# Nanobody substitutions against an ABC transporter-related protein

The target is an ABC transporter-related protein, possibly a single domain of it. Its site combines a helical surface, where acidic side chains lie beside hydrophobic and aromatic ones, with a neighbouring loop. All structures and outcomes here are model predictions, and none comes from an experiment.

Target sequence: MKKLVIENVSKYYDKKAILSKINLFVSQNECLGIMGESGSGKSTLAKLIVGLEPFDEGNIIFNKISYKNINKKQLSLIHRKIQLVFQNAFGAVNPKYTVEEVLTEPLKIHYKKEISYEEMKKRAKNFLKKVGLDPEFMSQKSIQLSGGQLQRVCIARALILEPEIIIFDESVSGLDPIIQEQILELLGSLKETMNLTYIFVSHDFEACYCLCDKIAIFENGEIADIIENLDSPIIVKNERIKRILGKAVDFIETIQ

Starting nanobody (VHH): QVQLQESGGGLVQAGGSLRLSCAASGITTNDYISAWYRQTPGKQRERIAIIKSSGGTFYVDSVKGRFTISRDDAKNTMYLQMNSLIPEDTAVYYCNLLLIEDGVITNFWGRGTQVTVSS

Computed backbone of the complex, before any changes:
Amino acid sequence: MKKLVIENVSKYYDKKAILSKINLFVSQNECLGIMGESGSGKSTLAKLIVGLEPFDEGNIIFNKISYKNINKKQLSLIHRKIQLVFQNAFGAVNPKYTVEEVLTEPLKIHYKKEISYEEMKKRAKNFLKKVGLDPEFMSQKSIQLSGGQLQRVCIARALILEPEIIIFDESVSGLDPIIQEQILELLGSLKETMNLTYIFVSHDFEACYCLCDKIAIFENGEIADIIENLDSPIIVKNERIKRILGKAVDFIETIQ
Amino acid sequence: QVQLQESGGGLVQAGGSLRLSCAASGITTNDYISAWYRQTPGKQRERIAIIKSSGGTFYVDSVKGRFTISRDDAKNTMYLQMNSLIPEDTAVYYCNLLLIEDGVITNFWGRGTQVTVSS
């Protein structure tokens, strides 16, 4: 079942095409990898999907809800059911906030009149456990956490609204390699146990290979190719794809 | 040309262990990703364990804690240690090697080895 469909989506900034006629879909419980160079439009697409910015042409469809002519009730649903986890965990939270405050904030925004604060704290503790952190972390301030611990908190913050889709925008970049592997394993486990659908934006082919079912390759605001099935022989058919993938591999080999 | 040959499959009782081996010939570099896949009749092939060139590993939930992927670069051999086997682990197991050279990704597959776990 197609969970999210992007149909001929274009986005312009000052008459410059940032995205041109993007066609993609992701199915329920699938992980769609999005790879490409910096400035290729990946983060812009993520913002369009979560409803933070409007697209200029085309349409986005989530569970048969069209983003064209979307009303406030439908947009509120999109904001709850599609969540975004950013690259810079420290920049994504107030450093003076406790973990409890970080985790309960989405519930206060969306459910303040429907559930008590005690229920919000109970849910926060439960989702902290789901990301592999001791519930006693609730009282710690965000600045006291390691980068990996804070990223787990950011993942729990995204989970607490019980979304259907989570977008990871370079969320493991900049983490120590061992911590990065732990986060990738966590994401794989959460996808299966919570029946989640992922869009995983990364420049790291090996991370995408570990987590994703298919990979879309972005170049200059367009989709250069889609590797539809990572379980089958991967044959790169396009010179632009060879160059994009080669840079990812060469980056690993050529760092001196 | 790279060729992969699996061994170590067979019939085992539930709770038992098996060690699958995948011998690779024709490899001239250690710069590859290796994986084990399995397939039950009528279902899609499932990637269950990955080991990267760095030695980092990734497992799906259904095998985490029970299966261990490893590699011996001196012997060009990859392994899957399978412990605490259950009947649901019955499948054909495939070795996979993803070679990345000069920006070209090439997939290599073994022929598969049957693992049958009896109750």

Residues are numbered sequentially along each chain, not by an antibody scheme. Each trial modifies the reference, the best design so far, which is initially the starting nanobody. Substitutions are always in the binder.

## Trial 1: Ser54Asn+Gly103Arg

The Ser54Asn+Gly103Arg variant is predicted to bind about as well as the reference. In CDR2, position 54 trades a marginal contact with target Glu181 for one with Pro177. In CDR3, Gly103 only grazes target Lys242 and Gly246, while arginine rests against Gly246. Neither new side chain gains a hydrogen bond or salt bridge, and the reference is retained.

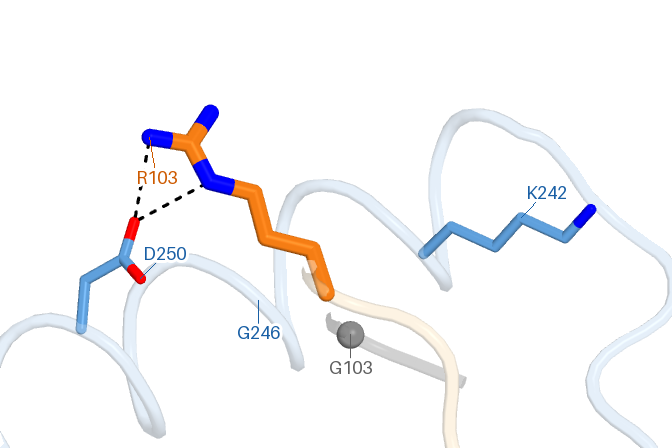
Gly103Arg, with the old residue in gray, the new side chain in orange and target Lys242, Gly246 and Asp250 in blue. Throughout, dashed lines are the polar contacts of just the one model drawn; only those that persist from model to model count as bonds in the text.

## Trial 2: Ala35Phe

The Ala35Phe variant shows greatly reduced predicted binding and is dropped. Ala35 in CDR1 lightly contacts target Tyr209, which several other binder side chains already surround. The variant has no reliable modelled pose, but a phenyl ring probably needs more room than this crowded spot offers.

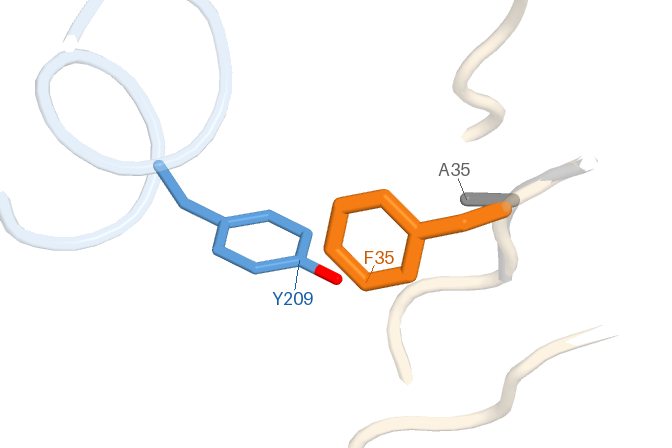
Ala35Phe overlaid on the reference pose, beside target Tyr209.

## Trial 3: Ile33Arg+Tyr59Ile

With Ile33Arg+Tyr59Ile, the modelled complex weakens sharply, so the reference stands. Ile33 in CDR1 lies against target Glu206 and Tyr209, whereas Tyr59 in CDR2 just reaches Glu185. Losing isoleucine's compact hydrophobic contact is a plausible cause, but the variant's pose is uncertain and the two effects cannot be separated.

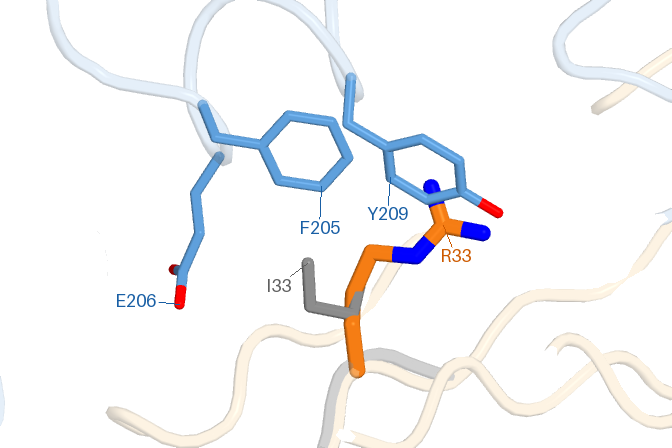
Ile33Arg overlaid on the reference pose, with target Phe205, Glu206 and Tyr209.

## Trial 4: Gly103Phe

In the computation, Gly103Phe is predicted to weaken binding, and it is not kept. Glycine's slight contacts with target Lys242 and Gly246 give way to an unreliable pose. Arginine is tolerated here in trial 1, so size alone is an unlikely explanation. A rigid ring may be harder to accommodate than a flexible chain.

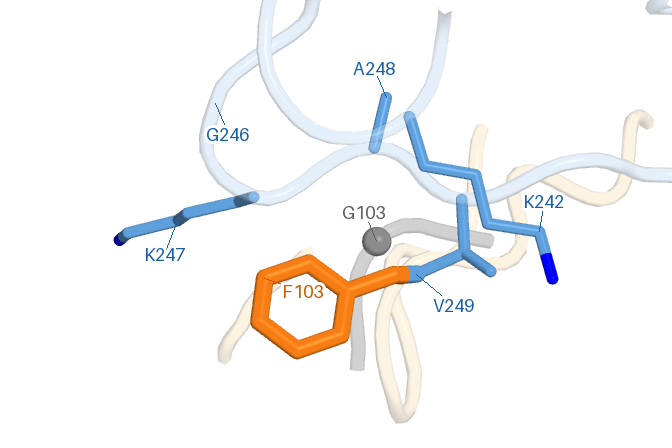
Gly103Phe near target Lys242, Gly246 and Val249.

## Trial 5: Asn107Tyr

For Asn107Tyr, predicted binding is far weaker than that of the reference, which stays in place. Asn107 in CDR3 hydrogen-bonds to the backbone of target Ser232 and sits against Pro233. The variant cannot be placed with confidence; tyrosine is probably too long to reproduce the short amide's fit against this loop.

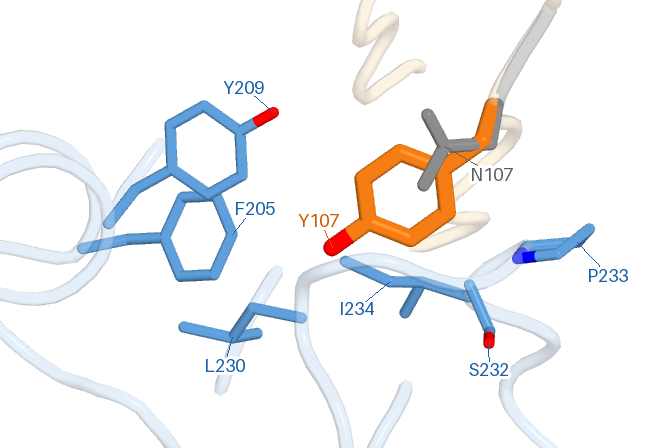
Asn107Tyr overlaid on the reference pose, with target Ser232, Pro233 and Ile234.

## Trial 6: Ser53Asp+Thr57Lys

The Ser53Asp+Thr57Lys variant shows a large drop in predicted binding and is discarded. Both CDR2 residues start with only faint contacts, Ser53 with target Glu206 and Thr57 with Glu181 and Glu185. Aspartate could repel Glu206, while lysine might seem suited to its acidic neighbours. Without a dependable pose, neither idea can be checked.

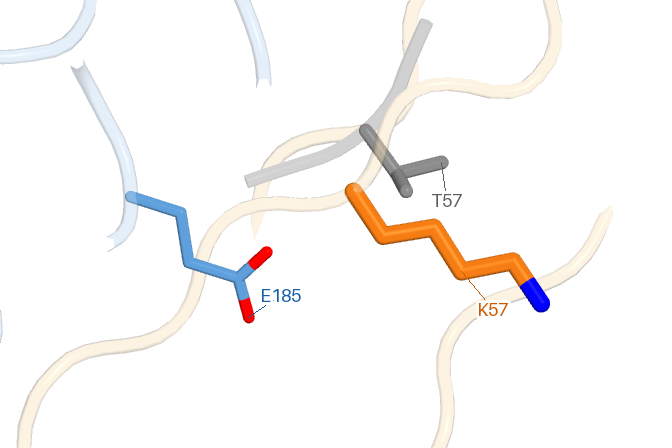
Thr57Lys beside target Glu185.

## Trial 7: Tyr59Ser+Ile105Lys

Owing to Tyr59Ser+Ile105Lys, the predicted complex weakens greatly, and the reference is unchanged. Ile105 in CDR3 nestles against target Phe205, Ile234 and Leu245, a greasy patch where a charged amine would be costly to bury. Tyr59 has little contact with the target but may support the nanobody's fold. The variant's pose is unresolved, and either substitution could contribute.

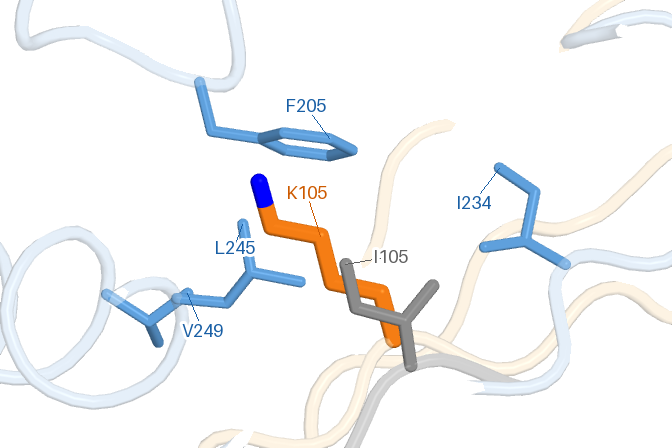
Ile105Lys overlaid on the reference pose, with target Phe205, Ile234, Leu245 and Val249.

## Trial 8: Asp31Asn+Lys52Arg

Asp31Asn+Lys52Arg is predicted to strengthen binding, and this variant becomes the reference. Asp31 in CDR1 sits near the like charge of target Glu253; neutral asparagine removes that pairing and makes no lasting contact.

In CDR2, Lys52 lies against target Glu181 and Glu206 and forms a salt bridge with Glu181. Arginine instead bridges to Asp204 and Glu206, hydrogen-bonds to Gln180 and packs against Glu206 and Cys210. The backbone of binder Ser53 also gains a hydrogen bond to Glu206. Reduced repulsion and the wider polar network may both help.

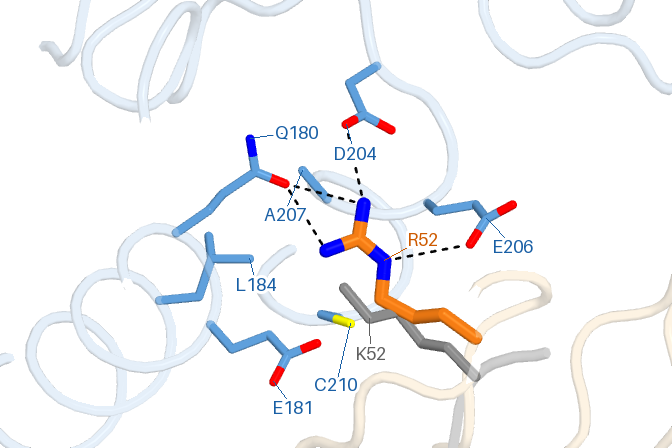
Lys52Arg among target Gln180, Glu181, Asp204, Glu206 and Cys210.

## Trial 9: Arg52Phe+Val104Ile

The Arg52Phe+Val104Ile variant is expected to bind far more weakly than the reference and is set aside. Phenylalanine cannot make arginine's polar contacts, and its ring may fit poorly beside target Glu206 and Cys210. Val104 in CDR3 merely brushes target Ile252 and Thr254, so position 52 is the likelier cause, though no reliable pose supports this inference.

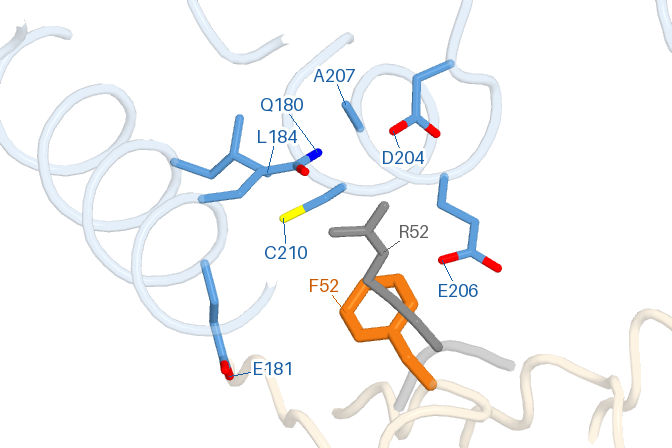
Arg52Phe with target Gln180, Asp204, Glu206 and Cys210.

## Trial 10: Ser53Asn+Thr57Pro

The Ser53Asn+Thr57Pro variant shows reduced predicted binding and is not carried forward. In the reference, Ser53 hydrogen-bonds to target Glu206 through both backbone and side chain, whereas asparagine hardly reaches it. Position 57 stays marginal as proline, grazing target Glu181. Binder Ser54 picks up a hydrogen bond to Glu206, but Arg52 loses its salt bridge with target Asp204. Either substitution could be unsettling CDR2.

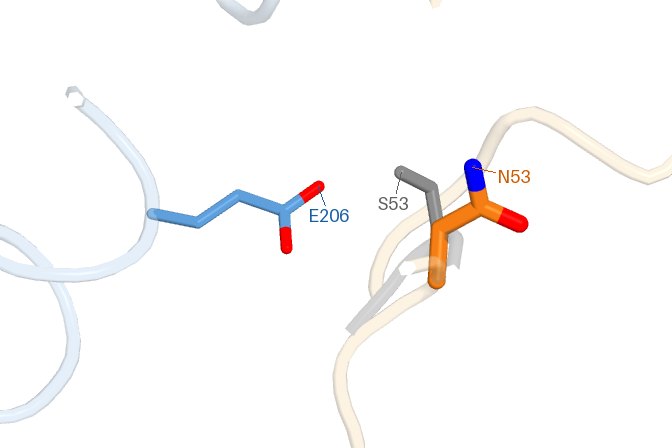
Ser53Asn beside target Glu206.

## Trial 11: Arg52Tyr+Tyr59Gly

With Arg52Tyr+Tyr59Gly, the computed complex weakens markedly, and the reference is retained. No trustworthy pose emerges. Tyrosine again puts a ring where arginine reaches between target Glu206 and Cys210, while glycine at 59 may loosen the binder's backbone. All three variants lacking Tyr59 fare badly, but each carries a second substitution.

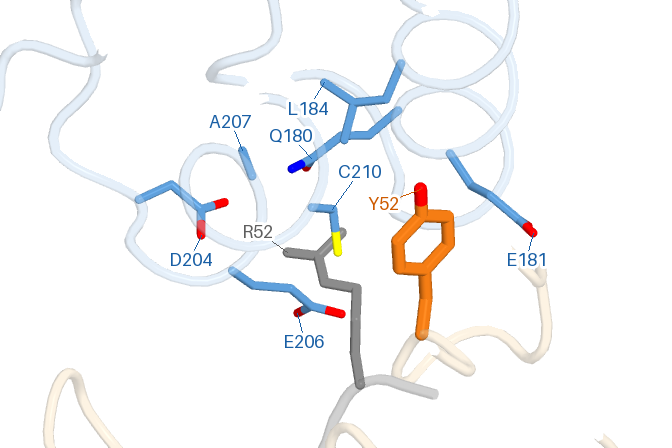
Arg52Tyr with target Gln180, Asp204, Glu206 and Cys210.

## Trial 12: Asn96Trp+Leu99Tyr

Asn96Trp+Leu99Tyr is predicted to weaken binding, so both CDR3 substitutions are dropped. Asn96 hydrogen-bonds to target Tyr209, and Leu99 has no persistent target contact. Tryptophan may break that bond and crowd the tyrosine, but the pose is uncertain and a role for position 99 cannot be excluded.

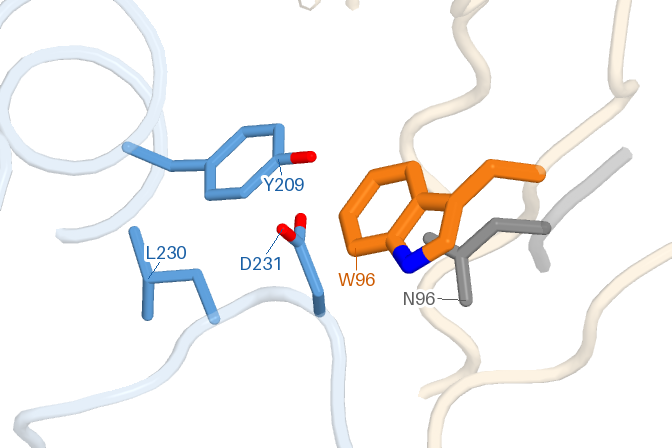
Asn96Trp with target Tyr209, Leu230 and Asp231.

## Trial 13: Leu98Trp+Val104Thr

For Leu98Trp+Val104Thr, predicted binding is stronger than that of the reference, and both CDR3 substitutions are adopted. In the outgoing reference, Leu98 packs only against target Tyr209. Tryptophan spans Phe205, Tyr209, Leu230 and Ile234 and adds a hydrogen bond to Tyr209. Binder Ala35 now packs against Tyr209 too.

Position 104 loses its faint contacts with target Ile252 and Thr254. This points to the indole filling a hydrophobic hollow as the source of the gain, although it is not tested alone.

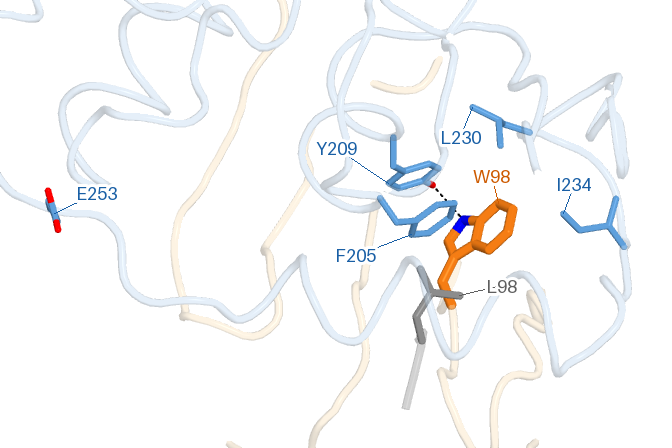
Leu98Trp among target Phe205, Tyr209, Leu230 and Ile234.

## Trial 14: Arg52Met

The Arg52Met variant shows improved predicted binding and becomes the reference. Methionine keeps the packing against target Glu206 and Cys210 while giving up arginine's salt bridges and its hydrogen bond to Gln180.

The pose shifts, and binder Ser54 and the Gly56 backbone gain hydrogen bonds to target Glu181. Framework Arg47 moves a backbone hydrogen bond from target Cys212 to Cys210 and loses a salt bridge with Asp231, while binder Asp61 loses its bond to target Ser189. Position 52 evidently needs no charge. A flexible, neutral chain may fill the space without the cost of stripping water from arginine.

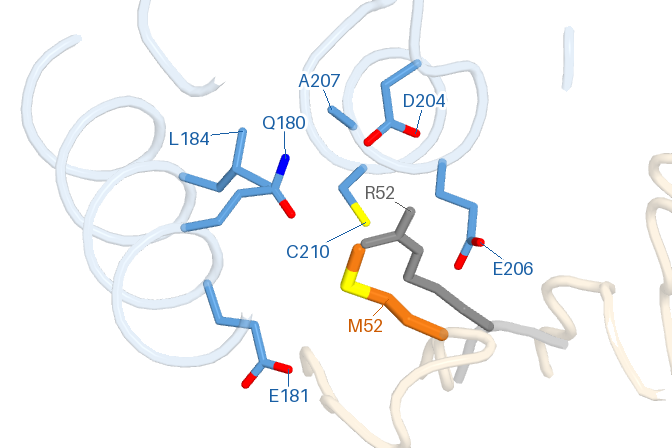
Arg52Met with target Glu181, Asp204, Glu206 and Cys210.

## The resulting design

The best design overall carries Asp31Asn+Lys52Met+Leu98Trp+Val104Thr. It is predicted to bind far better than the starting nanobody, and its interface is modelled with confidence.

Final sequence: QVQLQESGGGLVQAGGSLRLSCAASGITTNNYISAWYRQTPGKQRERIAIIMSSGGTFYVDSVKGRFTISRDDAKNTMYLQMNSLIPEDTAVYYCNLWLIEDGTITNFWGRGTQVTVSS

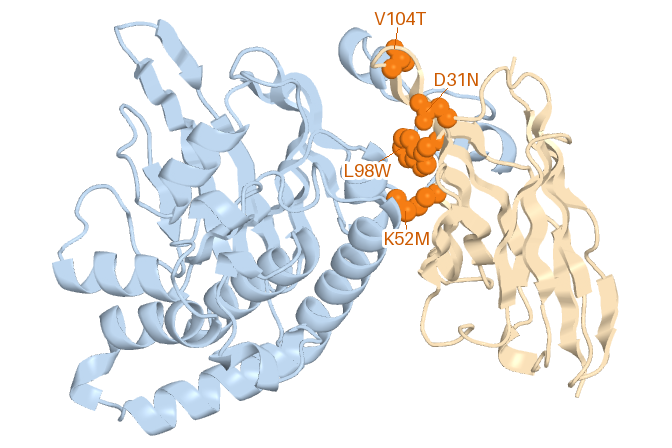
The final complex, with the target in pale blue, the binder in pale orange and side chains that differ from the start as orange spheres.

## What this target wants from a binder

The predictions favor a close enclosure of target Tyr209. Binder Ile33, Ala35 and Ile50 pack against it, Tyr37 and Asn96 hydrogen-bond to it, and Arg47 binds its backbone. A large aromatic suits position 98, where it also reaches target Phe205 and Leu230. Binder Ile105 adds hydrophobic contact with Phe205, and framework Arg45 and Trp109 meet the loop at target Pro233.

On the acidic helical surface, the predictions favor shape and hydrogen bonding over added charge. Position 52 does best with flexible methionine, while small Ser53, Ser54 and Gly56 bond to target Glu206 and Glu181. Binder Phe58 covers target Leu184 and Cys210, and Lys64 pairs with Glu185. A neutral residue at binder position 31 may avoid repulsion from target Glu253.

The clearest things to avoid are phenylalanine at binder positions 35 and 103 and tyrosine at 107. Paired substitutions also caution, less certainly, against rings at 52 and 96, positive charges at 33 and 105, and replacing Ser53, Thr57 or Tyr59.